# Refining a minibinder against a DUF5069 domain-containing protein

Target sequence: MIPFDSATTESSVFGPPDEGPNSKHIMSSINAPDLNTGFPRSPRETIGGYVVAARTLDKCRAEIAGTAGEYHYDCPLDQMFLEFVGISSSDFKEFVATGADDEAVAKWLSENGKQHSKEEIVLWNNDLRYKRISEMPTNLQVFLEDYIAEFIPKDKVVYHWFDVYDYEEGRL

Starting binder sequence: MEKVKKKLEEFLENLMGKERGIALALIFAAFYIMIENEKDEEKAEEKLDRMIEWVKKAAEKLKEKYGDLDEEDALKKIRF

The target is a DUF5069 domain-containing protein, or possibly one domain of it, and the binder is an 80-residue helical design. The binder's second helix lies across a largely hydrophobic surface that includes target M80, M136, L140, F143 and W161. Its third helix and C-terminal tail meet a more polar stretch, from target E70 to P76.

All structures and effects on binding here come from a predictive model, not from experiment. Each trial changes the binder that ranks highest so far, called the running best.

## Trial 1

Changing F to I at position 80 gives a predicted gain and a new running best. This last binder residue still rests against target C75 and Y165, and its backbone, already hydrogen-bonded to target R55, now also reaches K59. The smaller side chain may let the chain end settle closer to these positive residues.

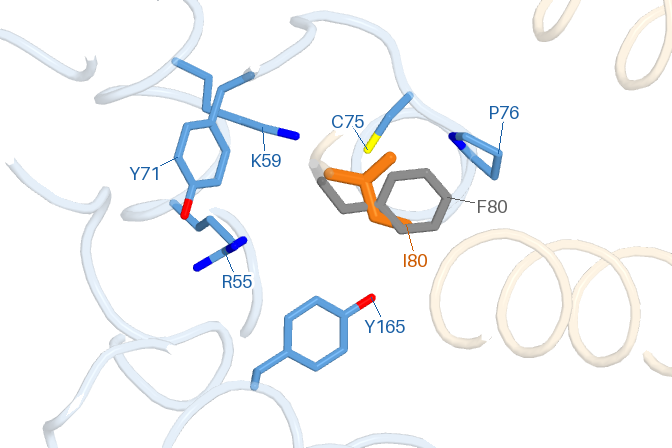
F to I at position 80, with the old side chain in gray, the new one in orange and target residues, including R55, K59, C75 and Y165, in blue. Only one of the repeated predictions is pictured each time, with dashes for its possible hydrogen bonds; the text follows the consensus of the predictions, so the two can differ.

## Trial 2

With M to F at position 51, the design ranks about level, and the running best stays. Methionine has no lasting target contact, whereas the ring meets target P76. Elsewhere, binder E36 gains a salt bridge to target K131 while binder I33 loses target M136, among other shifts that may cancel out.

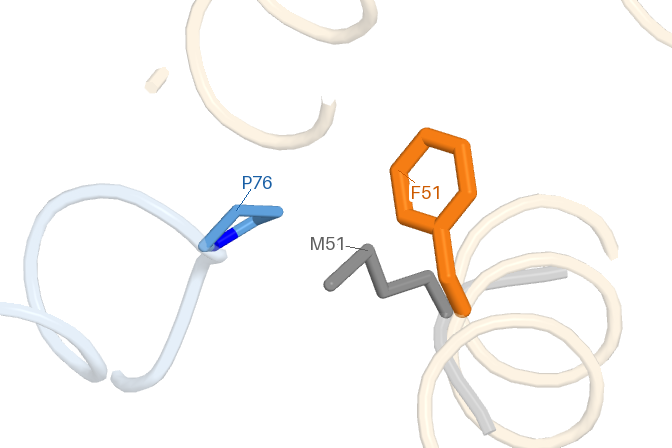
M to F at position 51, beside target P76.

## Trial 3

This trial combines M to H at position 34, W to Y at position 54, A to G at position 58 and I to D at position 80. It ranks lower and is discarded. Tyrosine keeps the tryptophan's neighbors but loses its hydrogen bond to the backbone of target D74, and glycine only grazes target H72. Histidine trades target P76 for Q79. Aspartate adds a hydrogen bond to target Y165, but puts a charge where a hydrophobic group sat. Any of these could contribute.

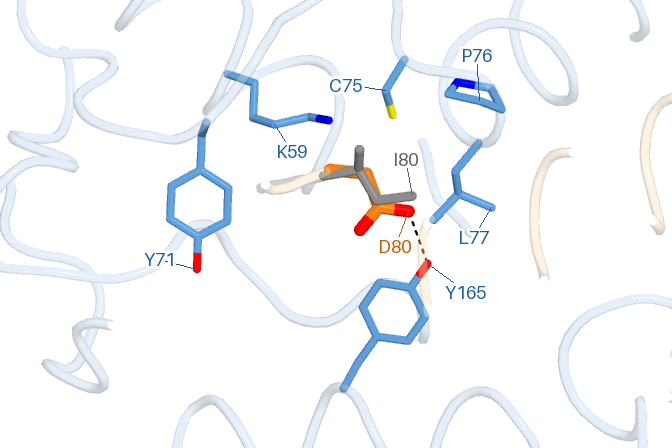
I to D at position 80, with target K59, C75 and Y165.

## Trial 4

Together, G to S at position 21, M to Y at position 34 and N to R at position 37 outperform the running best in silico, and all are kept. Asparagine hardly reaches target D127, but the longer, positive arginine forms a salt bridge with it and lies against L128. Tyrosine adds target Q79 to the contacts with P76 and M80, while serine, like glycine, only brushes target F143. Positions 34 and 37 are the likelier contributors, though neither change is tested alone.

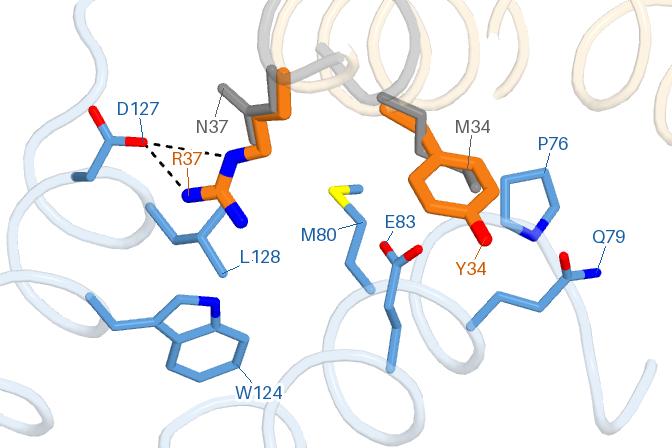
M to Y at position 34 and N to R at position 37, with target Q79, M80, D127 and L128.

## Trial 5

The changes are M to D at position 16, L to R at position 26, W to M at position 54 and Y to D at position 66. Their predicted effect is negative, so none is kept. Binder positions 16 and 66 lose target F143 and E70, respectively. Arginine exchanges hydrophobic contact with target V164 and Y165 for a salt bridge to E168, and methionine no longer covers target H72 and D74. The new charge pairing probably cannot repay so much lost packing.

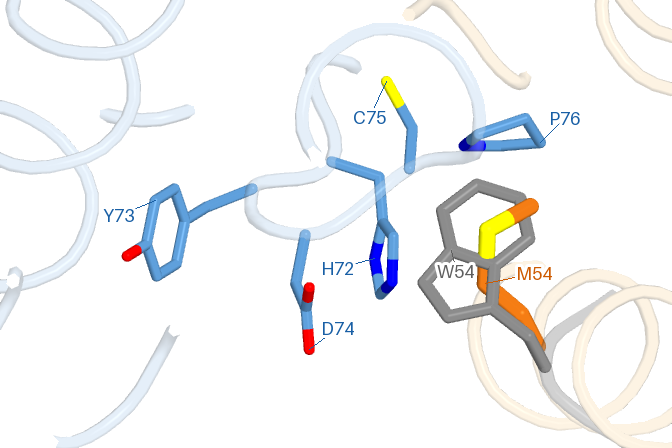
W to M at position 54, with target H72 through P76.

## Trial 6

A design with E to T at position 19, L to G at position 62, I to P at position 78 and R to I at position 79 scores far below the running best and is dropped. The binder shifts on the target. Position 79 loses its backbone hydrogen bonds to target E70 and H72, glycine loses the leucine's contacts with those same residues, and proline meets E70 instead of H72. Position 19 makes no steady contact either way, so the damage probably lies along this target loop.

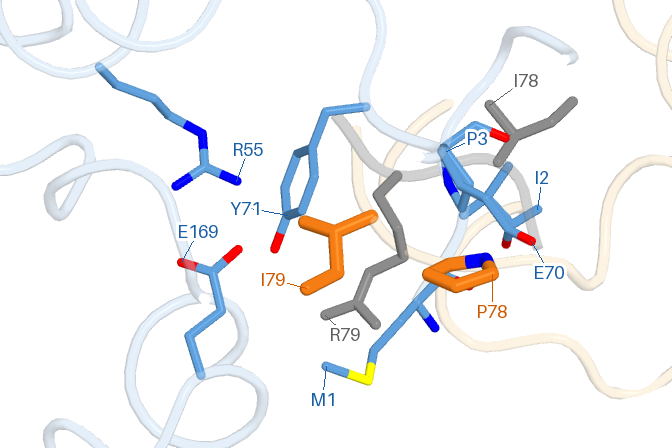
R to I at position 79 and I to P at position 78, with target R55, E70, Y71 and E169.

## Trial 7

R to P at position 20 ranks higher and is carried forward. Both residues lie against target F143, so the contacts do not explain the gain. Proline restricts the backbone and may steady the loop leading into the binder's second helix.

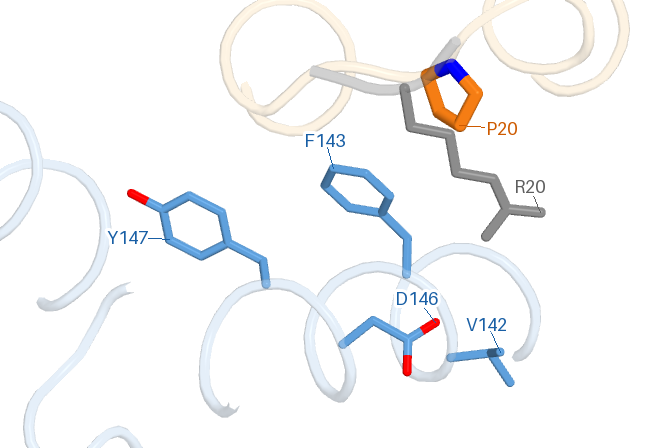
R to P at position 20, near target F143, D146 and Y147.

## Trial 8

The predicted effect of E to D at position 9 is neutral, and glutamate stays. Neither residue holds a contact with the target, so shortening the side chain while keeping its charge plausibly matters little.

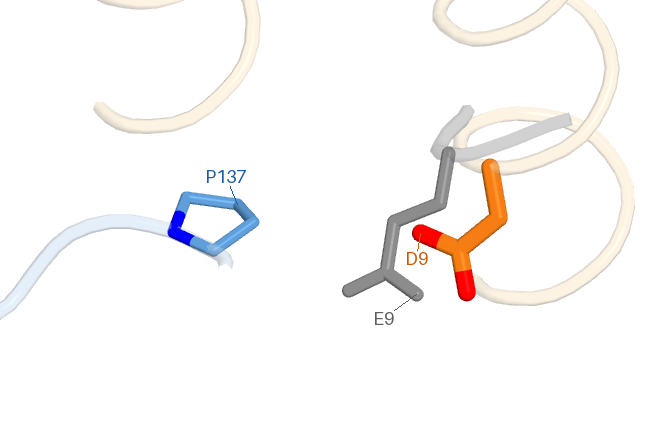
E to D at position 9, with target P137.

## Trial 9

Combining A to I at position 30, Y to W at position 32, Y to F at position 34 and W to Y at position 54 produces a large predicted loss, and the set is rejected. Isoleucine adds contacts with target P76, L77 and M80, and position 32 keeps its partners. However, position 34 loses target Q79 and M80, position 54 loses target D74, and binder F28 leaves target P137, N139 and L140. Added bulk may lever the second helix out of place.

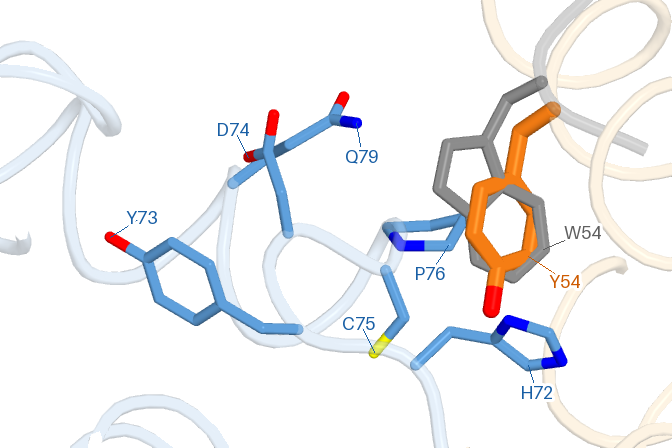
W to Y at position 54, with target H72, D74, C75 and P76.

## Trial 10

On its own, R to S at position 79 underperforms in silico, so arginine remains. Serine preserves the backbone hydrogen bonds to target E70 and H72 and the contact with Y71, leaving the loss unexplained by contacts. Arginine's positive charge may suit the acidic surroundings of target E70, E168 and E169.

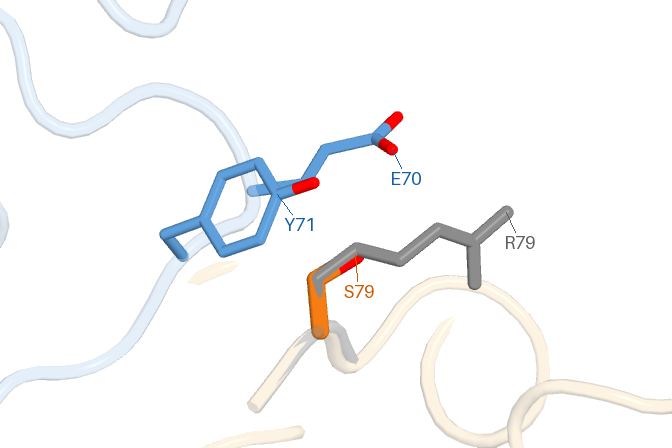
R to S at position 79, with target E70 and Y71.

## Trial 11

Next come Y to L at position 34, M to Y at position 51, L to M at position 62 and R to M at position 79. The design scores below the running best and is set aside. Leucine trades target Q79 for P76, while position 51 loses P76 and nearly loses Q79. Position 62 gains target E70, and position 79 keeps its backbone pairing but not its charge. Poorer packing or the missing charge could be responsible.

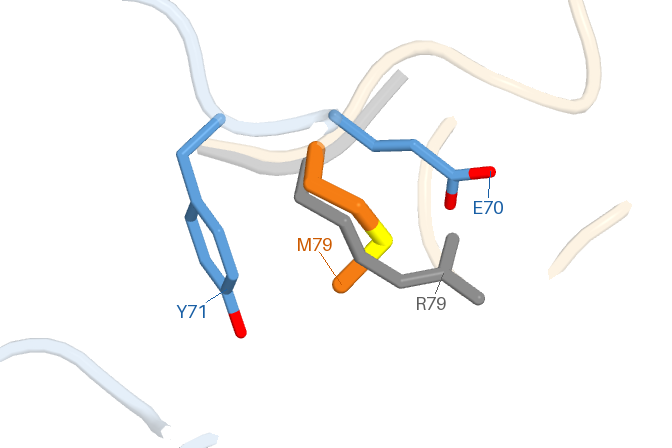
R to M at position 79, with target E70 and Y71.

## Trial 12

Y to F at position 34 leaves the ranking essentially unchanged, and tyrosine is retained. Phenylalanine still sits against target Q79 and M80 and also touches E83. The hydroxyl therefore seems dispensable, and this change alone does not account for the loss in trial 9.

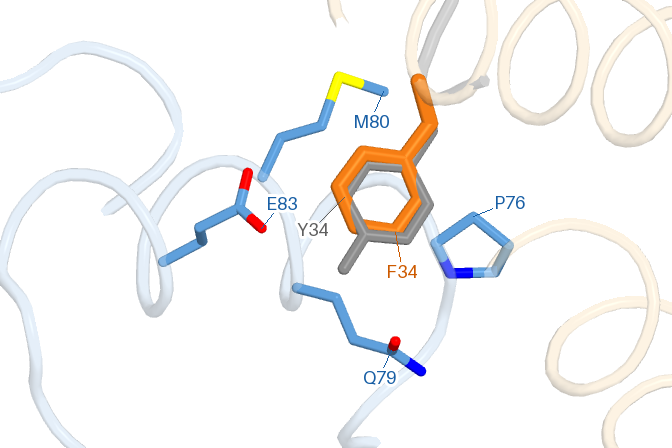
Y to F at position 34, with target Q79, M80 and E83.

## Trial 13

For A to K at position 25, the predicted effect is strongly negative, and alanine stays. Lysine still contacts target F143, but binder P20 loses that residue and binder F28 loses target P137 and N139. A long, charged side chain probably fits poorly on this hydrophobic patch and displaces its neighbors.

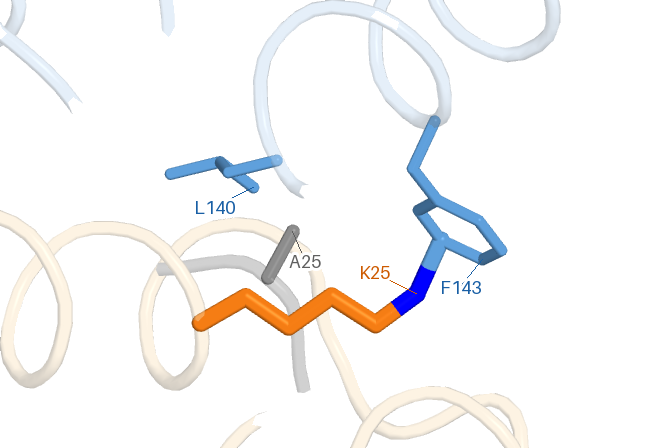
A to K at position 25, with target L140 and F143.

## Trial 14

F to L at position 28 ranks lower and is not kept. The ring spans target P137, N139 and L140, whereas leucine keeps only L140 of these and picks up F143. Hydrophobicity alone seems insufficient here, perhaps because a broad, flat ring covers the surface better.

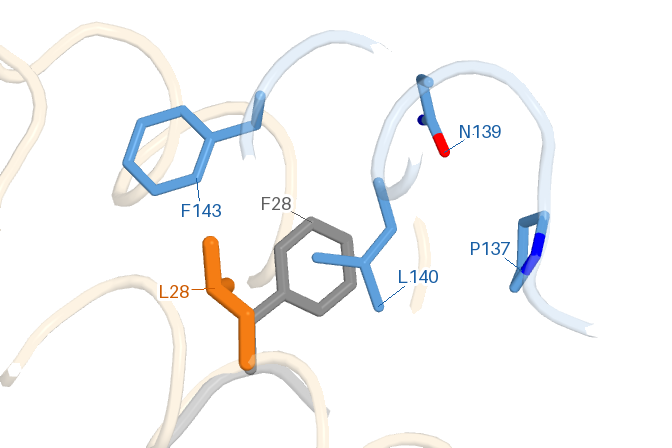
F to L at position 28, with target P137, N139, L140 and F143.

## Trial 15

This trial joins E to N at position 9, L to F at position 12, A to G at position 25 and F to A at position 31. It scores above the running best and replaces it. The changed residues' contacts do not explain why: asparagine only skims target P137 and N139, position 12 still has no stable contact, glycine gives up target F143 and grazes L140, and alanine nearly loses target P76. Elsewhere, binder A30 gains target L77 and binder Y34 hydrogen-bonds to target E83, so smaller side chains may let the second helix seat better.

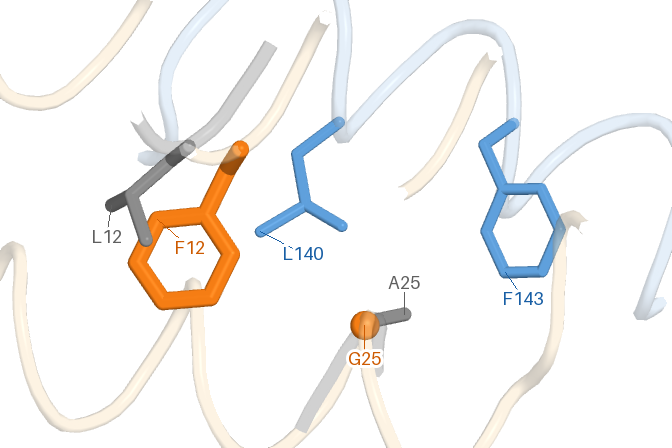
A to G at position 25 and L to F at position 12, with target L140 and F143.

## The final design

The overall best carries the changes from trials 1, 4, 7 and 15. It ranks far higher than the starting design, and its interface is predicted with confidence.

Final binder sequence: MEKVKKKLNEFFENLMGKEPSIALGLIFAAAYIYIEREKDEEKAEEKLDRMIEWVKKAAEKLKEKYGDLDEEDALKKIRI

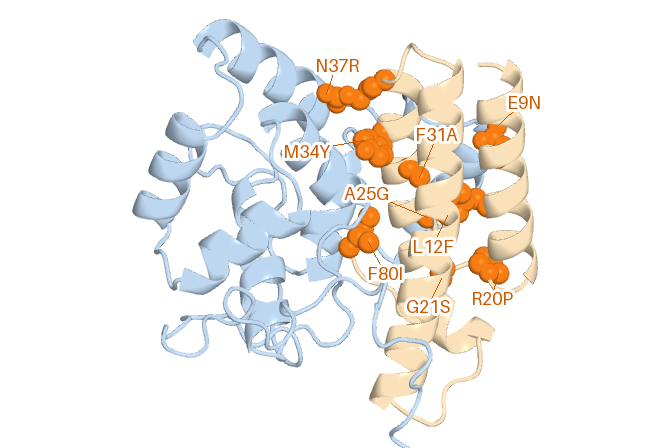
The final complex, with the target in pale blue, the binder in pale orange and side chains that differ from the start as orange spheres.

## What this target wants from a binder

The predictions favor a second helix with a closely fitting hydrophobic face, built from binder I22, L26, F28, A29, A30, Y32 and I33. Single changes support phenylalanine over leucine at position 28, a small residue over lysine at 25, and proline at 20 in the preceding loop. Tyrosine and phenylalanine serve about equally at 34. Arginine at 37 pairs with target D127, although its support comes from a combined change.

Along the target loop around E70 and H72, the predictions favor a tail that pairs backbone to backbone, with arginine at binder position 79 and isoleucine at 80. Binder W54 and L62 also cover this loop, and designs replacing them rank lower, though always with other changes present.

The predictions argue against putting charges on the hydrophobic face, adding bulk at several neighboring helix positions, or disturbing the tail's backbone hydrogen bonds.